Biochemist: What surface of the target does this nanobody cover?

Structural biologist: A largely hydrophobic patch of helix, strand and loop on a CHAP domain-containing protein from Acidocella. Structures and outcomes here are computed rather than measured, with each binding change reflecting how a structure prediction model rates that variant's interface.

Biochemist: Both chains are numbered sequentially, without antibody numbering.

Target: MAHFDKDKFAEYITAHVSKQRFGEGRCAHYVRMALAAAGMRPVTWPEPARLWGGTLLALGFIPVPAPNYVPQKGDIVVIQPVKAGEAGHIEGYNGKNWVSDFVQDDFWPSHMYAKAKPGFVVYRRAD

Starting nanobody: QVQLVESGGSLVQPGGSLRLSCAASGRTSNIEFMGWFRQAPGKEREFVAAINWESGITNYADSAKGRFTLSRDNTKNTVYLQMNSLKPDDTAVYYCAALSLIYRAGIGSYYLYWGQGTQVTVSS

Predicted structure:
């Protein structure tokens, strides 16, 4: 069984963020690269972030029950889009911040997301 | 709420085949995925296969690839797990699972629903 190196995940994703503000729909690329660096290499993956749940399940991540959620290093969140049909968002927790293609100040990647608060799923791998 | 009803578990010989089914009812319009997990005696429950409801994309655990096929009935909220070339290591209780979005006070949260489980035993 492959091992998920949560420290490497957090280190990699934080160090390899895009210089472009808000990533322009590339959040899944950055999370995927950090997963690969941490030993979690998906064989296939969907383009839009909103569909990543199955990919994470195949990597051994399991949804974390709500409520009373407390973030842990290596947790990954898939957030549904504000507008139906858009890509949605995916982000990883580095122990301090949520990180996608940029280090986020908040759980929500933008003011638009913070206002709409679309549905999301937290995924965790027990290693 | 989502209710899951499973069937198809049985005793089979090594090399045999089984088909499990799971029908979802209740609030099925917000299902993210449906699929199967399994739990062997003394082991933790593990992922087997899931299908994303929007896209139809299936994902399989390594232990299932090449032997198990997950499908759905497009006219029902039903998934099927076709299990071929069964081995003693496949002996487990198989649980249907559905991840569904539930809105409460305008905030959506996902909940993982489980069926009752169906026993699969692969033994000579």
């Amino acid at each position: 069984m492959a091992h998920f190196d949560k420290d490497k995940f957090a280190e990699y994703i934080t160090a390899h963020v895009s210089k472009q503000r808000f990533g322009e729909g590339r959040c899944a690329h950055y999370v995927r690269m950090a997963l690969a660096a941490a030993g979690m290499r998906p064989v296939t993956w969907p383009e839009p972030a909103r569909l990543w749940g199955g990919t994470l399940l195949a990597l051994g991540f399991i949804p974390v029950p709500a409520p009373n959620y407390v973030p842990q290093k290596g947790d990954i969140v898939v957030i549904q889009p504000v507008k139906a049909g858009e890509a949605g968002h995916i982000e990883g927790y580095n122990g301090k911040n949520w990180v996608s293609d940029f280090v986020q100040d908040d759980f929500w990647p933008s003011h638009m997301y913070a206002k709409a608060k679309p549905g999301f799923v937290v995924y965790r791998r027990a290693d | 709420q989502v209710q899951l009803v499973e069937s198809g578990g049985s005793l089979v010989q090594p090399g045999g085949s089984l088909r499990l089914s799971c029908a979802a009812s209740g609030r099925t319009s917000n299902i993210e995925f449906m699929g199967w997990f399994r739990q062997a005696p003394g082991k933790e429950r593990e992922f087997v296969a899931a299908i994303n409801w929007e896209s139809g994309i299936t994902n399989y655990a390594d232990s299932a690839k090449g032997r198990f096929t997950l499908s759905r009935d497009n006219t029902k909220n039903t998934v099927y797990l076709q299990m071929n070339s069964l081995k003693p290591d496949d002996t487990a209780v198989y649980y249907c699972a559905a991840l569904s979005l539930i809105y409460r006070a305008g905030i959506g949260s996902y909940y993982l629903y489980w069926g009752q489980g169906t026993q699969v035993t692969v033994s000579s």

What does Glu54Trp/Tyr110Leu do to the nanobody?

Structural biologist: Glu54 in CDR2 has no consistent partner, while Tyr110 in CDR3 lies against target Phe120 and Val121. The variant is predicted to bind far more weakly. It cannot be placed reliably, and either mutation could be responsible.

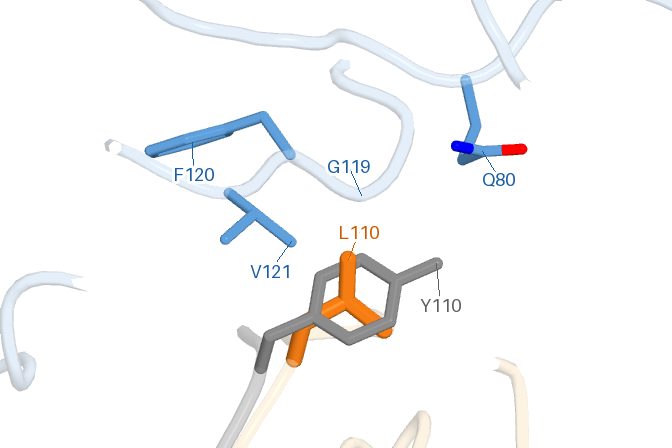
Tyr110Leu, overlaid on the earlier pose near Phe120 and Val121, with the old side chain gray, the new orange and target residues blue. Throughout, dashed lines are the polar contacts of just the one model drawn; only those that persist from model to model count as bonds in the text.

Biochemist: What about Ala105Gly/Ile107Gly in CDR3?

Structural biologist: Neither residue normally reaches the target. The modelled interaction gets much stronger, and this becomes the parent sequence. The glycines make no lasting contact, but Tyr110 now meets target Val64 and hydrogen-bonds to the backbone of Val64 and Val122. Added flexibility may let the loop settle better.

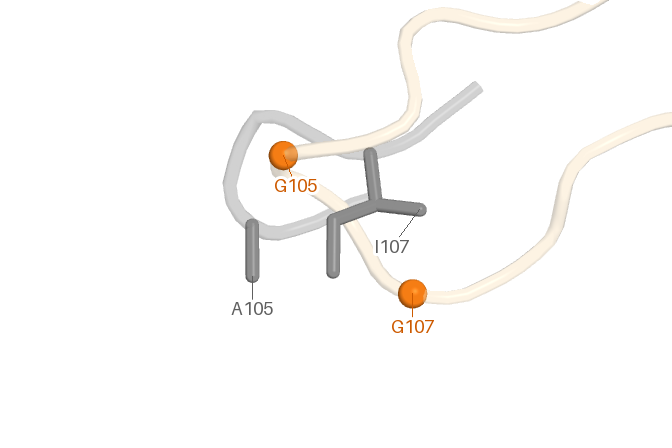
Ala105Gly/Ile107Gly, with the old binder overlaid on the new pose and no target residue close enough to draw.

Biochemist: And Leu101Ile, also in CDR3?

Structural biologist: Leu101 rests against target Gln80. Predicted binding is essentially unchanged, so the parent sequence stays. Isoleucine meets target Gly119 and Val121 instead, apparently an even trade.

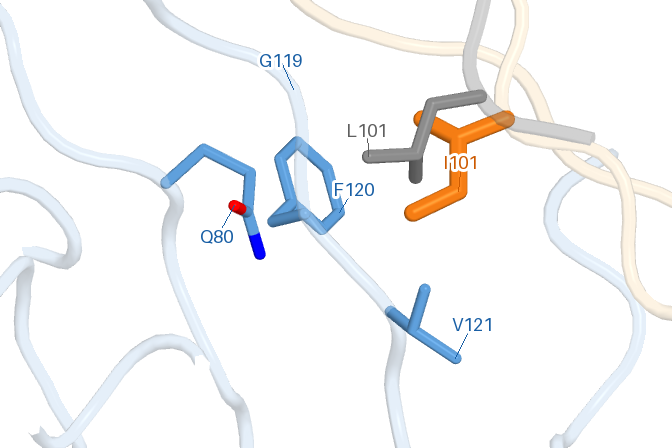
Leu101Ile beside target Gln80, Gly119, Phe120 and Val121.

Biochemist: How does Glu32Asn/Asn59Leu fare?

Structural biologist: Glu32 in CDR1 grazes target Arg50 and Gln80, and Asn59 in CDR2 sits against the helical Gly54. The pair is expected to reduce affinity sharply. No dependable pose emerges, so contacts cannot explain the loss.

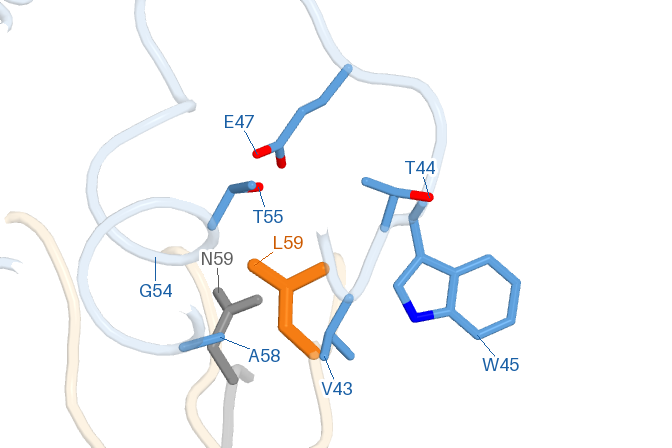
Asn59Leu near target Gly54, Thr55 and Ala58.

Biochemist: What happens with Tyr110Val?

Structural biologist: Besides its backbone hydrogen bonds, Tyr110 contacts target Val64, Ala66, Phe120 and Val121. The modelled interaction gets much weaker. The pose shifts and valine keeps only Val121, probably being too short to span this surface.

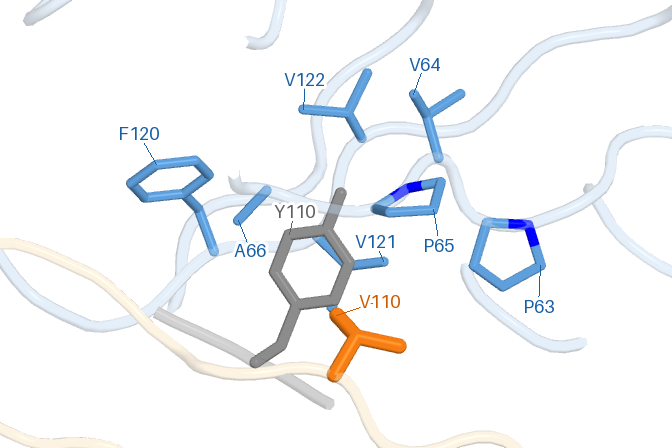
Tyr110Val near target Val64, Ala66, Phe120 and Val121.

Biochemist: And Leu99Tyr/Leu112Ile?

Structural biologist: Both CDR3 leucines lean on target Pro63, and Leu99 also on Val121. This variant is predicted to bind far more weakly, with no trustworthy pose. Tyrosine may crowd the site, or isoleucine's branching may fit poorly.

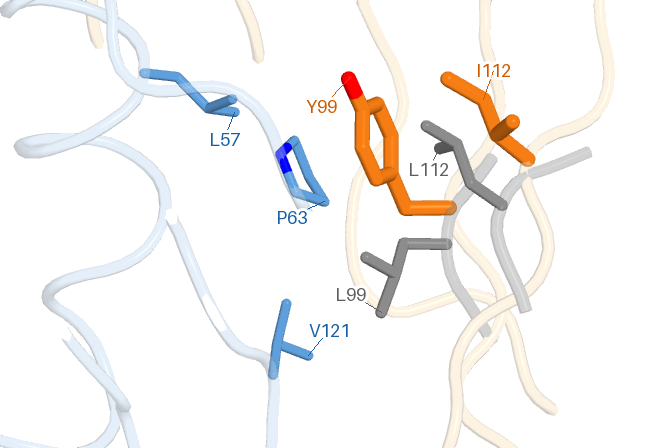
Leu99Tyr/Leu112Ile near target Leu57, Pro63 and Val121.

Biochemist: What does Tyr103Pro do in CDR3?

Structural biologist: Tyr103 has no regular partner on the target. The mutation is expected to enhance affinity and joins the parent sequence. Proline adds no contact, and framework Phe37 loses target Ile62, so contacts don't explain the gain. Proline's ring may restrain the loop in a useful shape.

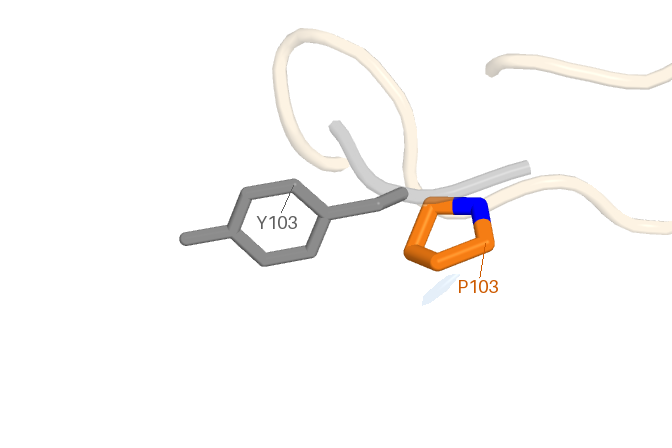
Tyr103Pro, with no target residue close enough to draw.

Biochemist: How about Gly107Val/Tyr110Phe?

Structural biologist: Gly107 now forms a backbone hydrogen bond with target Lys117, and Tyr110 retains its bonds to Val64 and Val122. The modelled interaction holds level, and the pair is not kept. Those bonds vanish, but Phe110 contacts target Pro63, Val64, Pro65 and Val121. The binder's Gly105 takes over the Lys117 bond and its Ser109 meets target Phe120, perhaps compensating.

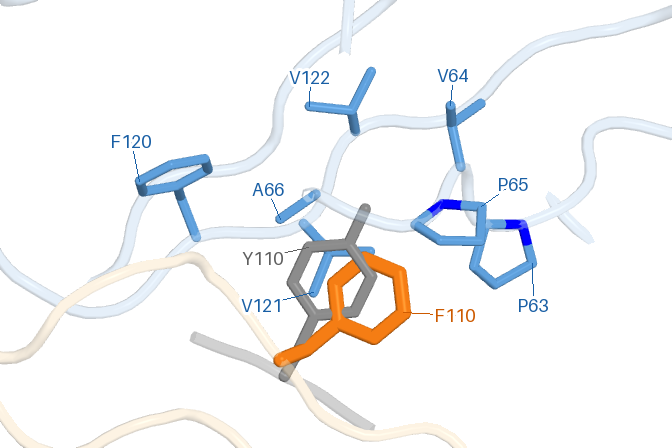
Tyr110Phe near target Pro63, Val64, Pro65 and Val121.

Biochemist: And Leu99Val?

Structural biologist: Leu99 bridges target Pro63 and Val121. Expected affinity hardly moves, and leucine stays. Valine reaches only Pro63 and Tyr110 loses its packing with target Val64, but Phe37 regains target Ile62, which may offset both.

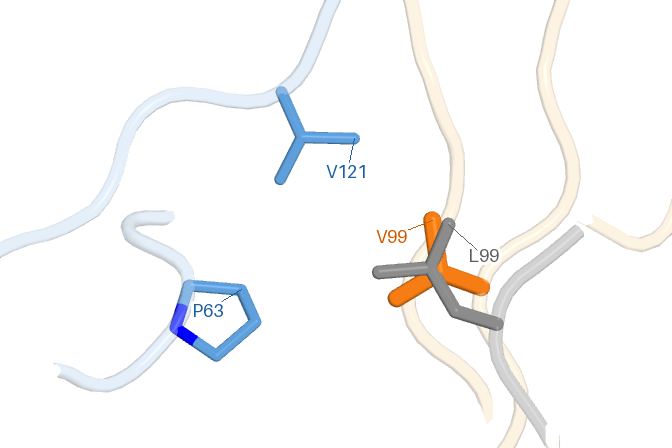
Leu99Val beside target Pro63 and Val121.

Biochemist: What about Ser55Thr in CDR2?

Structural biologist: Ser55 touches target Leu51. The variant is predicted to bind about as tightly as the parent sequence, which stands. Threonine keeps that contact, its extra methyl seemingly adding little.

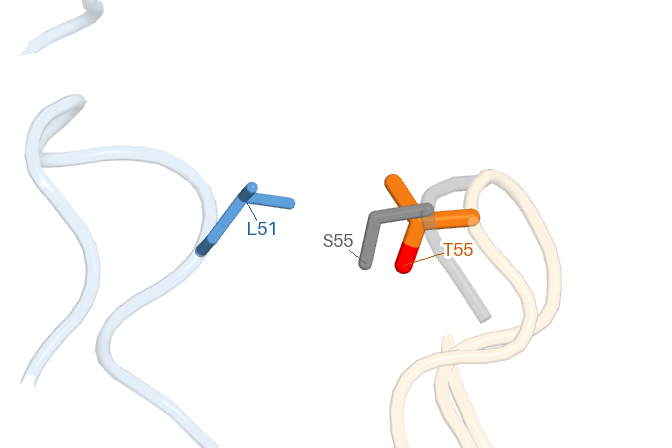
Ser55Thr beside target Leu51.

Biochemist: What does Tyr110Phe do alone?

Structural biologist: Tyr110 bonds to the backbone of target Val64 and Val122 and lies across Val64, Ala66, Phe120 and Val121. Predicted binding stays about the same, and tyrosine is retained. Phenylalanine loses the hydrogen bonds but covers target Pro63, Val64 and Val121, suggesting that the ring matters more than the hydroxyl.

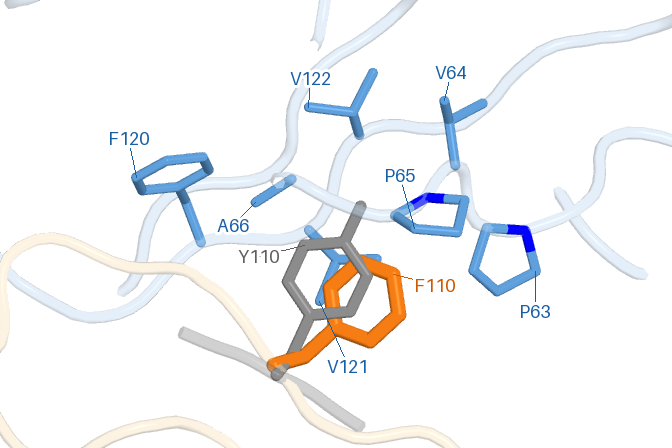
Tyr110Phe near target Pro63, Val64, Val121 and Val122.

Biochemist: And Phe33Val/Gly106Asp?

Structural biologist: Phe33 in CDR1 rests on target Leu57, while Gly106 in CDR3 skims Lys117. A large drop in affinity is expected. Val33 meets target Gly53 instead, Asp106 only brushes target Trp108, Lys117 and Phe120, and Leu101 gains target Val121. Uncovering Leu57 may be costly, but so may losing the flexible glycine.

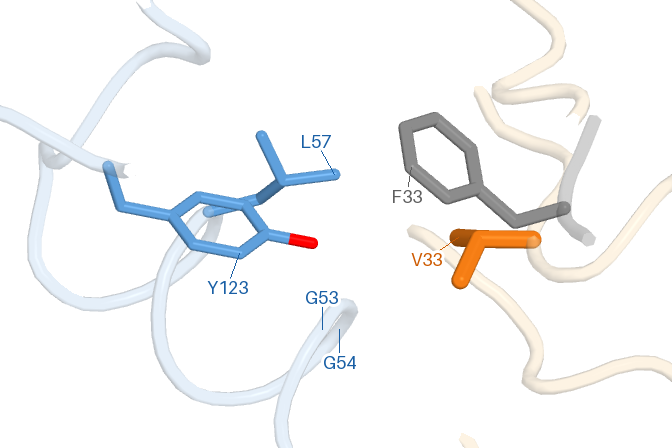
Phe33Val near target Gly53, Gly54 and Leu57.

Biochemist: How does Asn30Asp/Thr58Ile fare?

Structural biologist: Neither Asn30 in CDR1 nor Thr58 in CDR2 engages the target. The variant is predicted to bind more tightly and becomes the parent sequence. The new residues also stay clear, yet Leu101 gains target Val121 and Pro103 forms a backbone hydrogen bond with target Gly119. The effect looks indirect, and neither mutation can be credited alone.

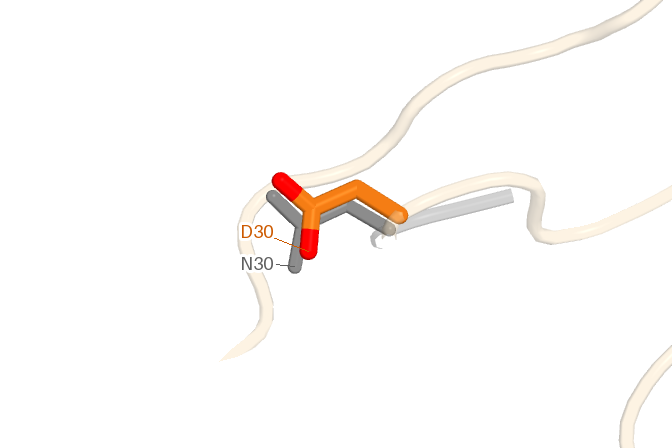
Asn30Asp, with no target residue close enough to draw.

Biochemist: What about Asn52Phe/Leu101Val?

Structural biologist: Asn52 in CDR2 grazes target Leu51, and Leu101 nestles among Gln80, Gly119, Phe120 and Val121. The modelled interaction gets weaker. Phe52 reaches target Gly53, Gly54 and Leu57, but Val101 merely brushes Val121. Despite small gains elsewhere, Ser55 leaves target Leu51, and the backbone bonds from Pro103 and Gly107 disappear. Valine may be too short, or phenylalanine may displace the binder.

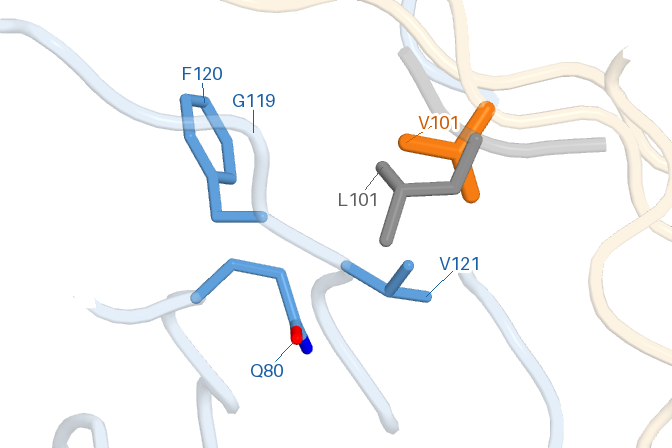
Leu101Val near target Gln80, Gly119, Phe120 and Val121.

Biochemist: And Leu99Val/Ile102Arg?

Structural biologist: Leu99 still spans target Pro63 and Val121, while Ile102 lightly touches Gly119. Together they are expected to reduce affinity. Val99 keeps only Pro63 and Arg102 finds no partner. Arg104 bonds to target Val82's backbone, but Leu101 loses Val121 and the Pro103 and Gly107 bonds break. Leu99Val was neutral in an earlier parent sequence, so arginine is the likelier cause.

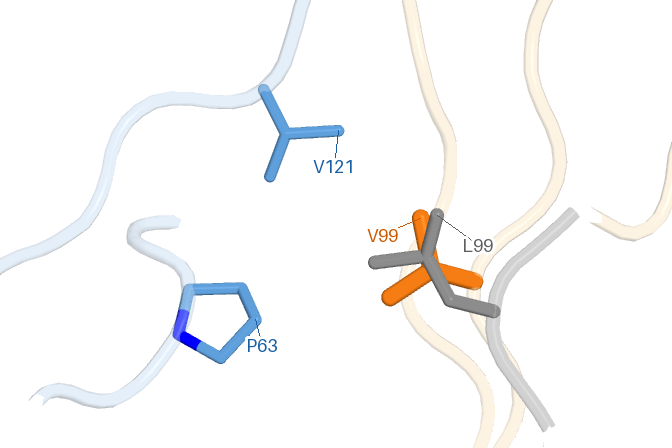
Leu99Val beside target Pro63 and Val121.

Biochemist: What happens with Gly108Trp/Tyr110Met?

Structural biologist: Gly108 skims target Ala66 and Phe120; Tyr110 covers both plus Val121 and keeps its hydrogen bonds. This variant is predicted to bind more weakly. Tryptophan finds no lasting contact and methionine holds only Val121. That fits a preference for a ring at 110, though tryptophan may contribute.

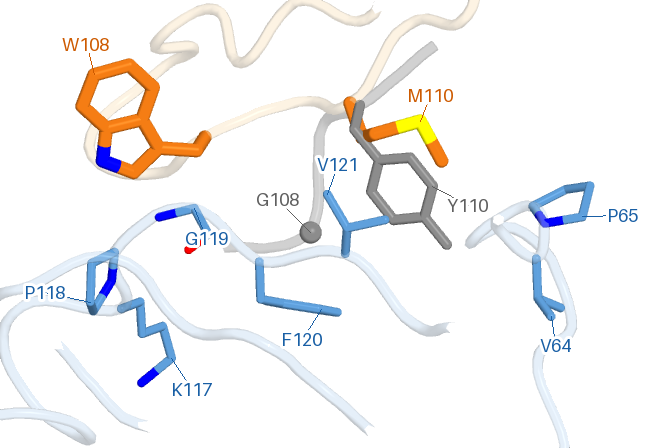
Gly108Trp/Tyr110Met near target Val64, Phe120 and Val121.

Biochemist: How about Phe33Val/Ser55Thr?

Structural biologist: Phe33 lies on target Leu57, and Ser55 on Leu51. The modelled interaction gets far weaker. Val33 just grazes target Gly54 and Leu57, and Thr55 scarcely reaches Leu51. The bonds from Pro103 to target Gly119 and Tyr110 to target Val122 also go. Since Ser55Thr alone was neutral earlier, losing Phe33's ring probably explains most of this.

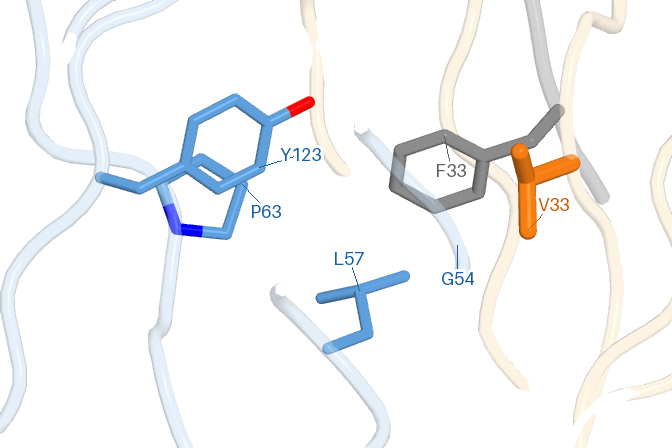
Phe33Val near target Gly54, Leu57 and Pro63.

Biochemist: And Glu32Leu/Leu101Pro?

Structural biologist: Glu32 brushes target Arg50 and Gln80, while Leu101 fills the space by Gln80, Gly119, Phe120 and Val121. The pair is expected to reduce affinity greatly. Leu32 only skims target Gln80 and Val121, and Pro101 loses contact. Tyr110 reaches target Gly119, but hydrogen bonds to Gly119, Lys117 and Val64 disappear. Proline may distort CDR3, although removing Glu32's charge could also matter.

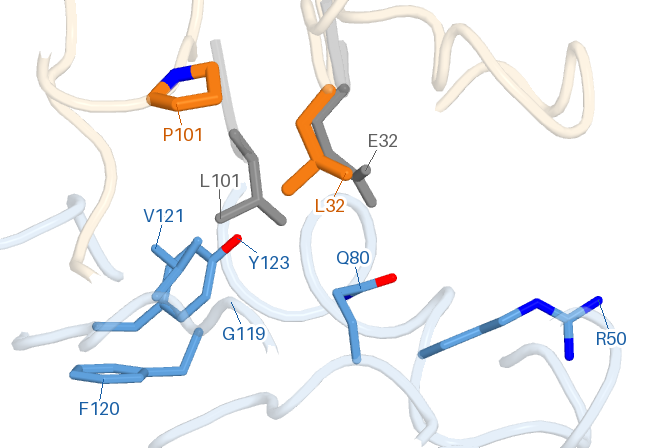
Glu32Leu/Leu101Pro near target Arg50, Gln80 and Val121.

Biochemist: Which design comes out best?

Structural biologist: The one carrying Asn30Asp/Thr58Ile/Tyr103Pro/Ala105Gly/Ile107Gly. It has a confidently modelled interface and is predicted to bind far more tightly than the starting nanobody.

Final nanobody: QVQLVESGGSLVQPGGSLRLSCAASGRTSDIEFMGWFRQAPGKEREFVAAINWESGIINYADSAKGRFTLSRDNTKNTVYLQMNSLKPDDTAVYYCAALSLIPRGGGGSYYLYWGQGTQVTVSS

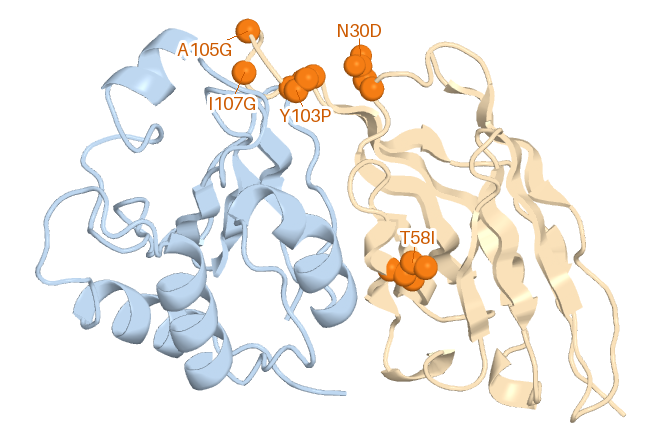
The final complex, with the target pale blue, the binder pale orange and side chains that differ from the start as orange spheres.

Biochemist: So what does this target want from a binder?

Structural biologist: The predictions favor hydrophobic coverage of two areas. Around the target's helical Leu57, binder Phe33 and Phe47 supply aromatic rings. Nearby, Phe37 meets target Ile62, Ser55 meets target Leu51, Asn59 meets target Gly54, and Glu54 forms a salt bridge with target Arg50.

Across target Pro63, Phe120 and Val121, they favor an aromatic ring at binder position 110, leucine or isoleucine at 101, and the leucines at 99 and 112, though valine can serve at 99. Binder Pro103 and Gly107 add backbone hydrogen bonds to target Gly119 and Lys117. Every predicted gain comes from mutating residues that were not gripping the target, so loop shape seems to matter alongside packing.

They disfavor replacing the rings at 33 or 110 with aliphatic side chains. Valine or proline at 101, tyrosine at 99 and arginine at 102 also look worth avoiding, though that evidence comes only from paired mutations.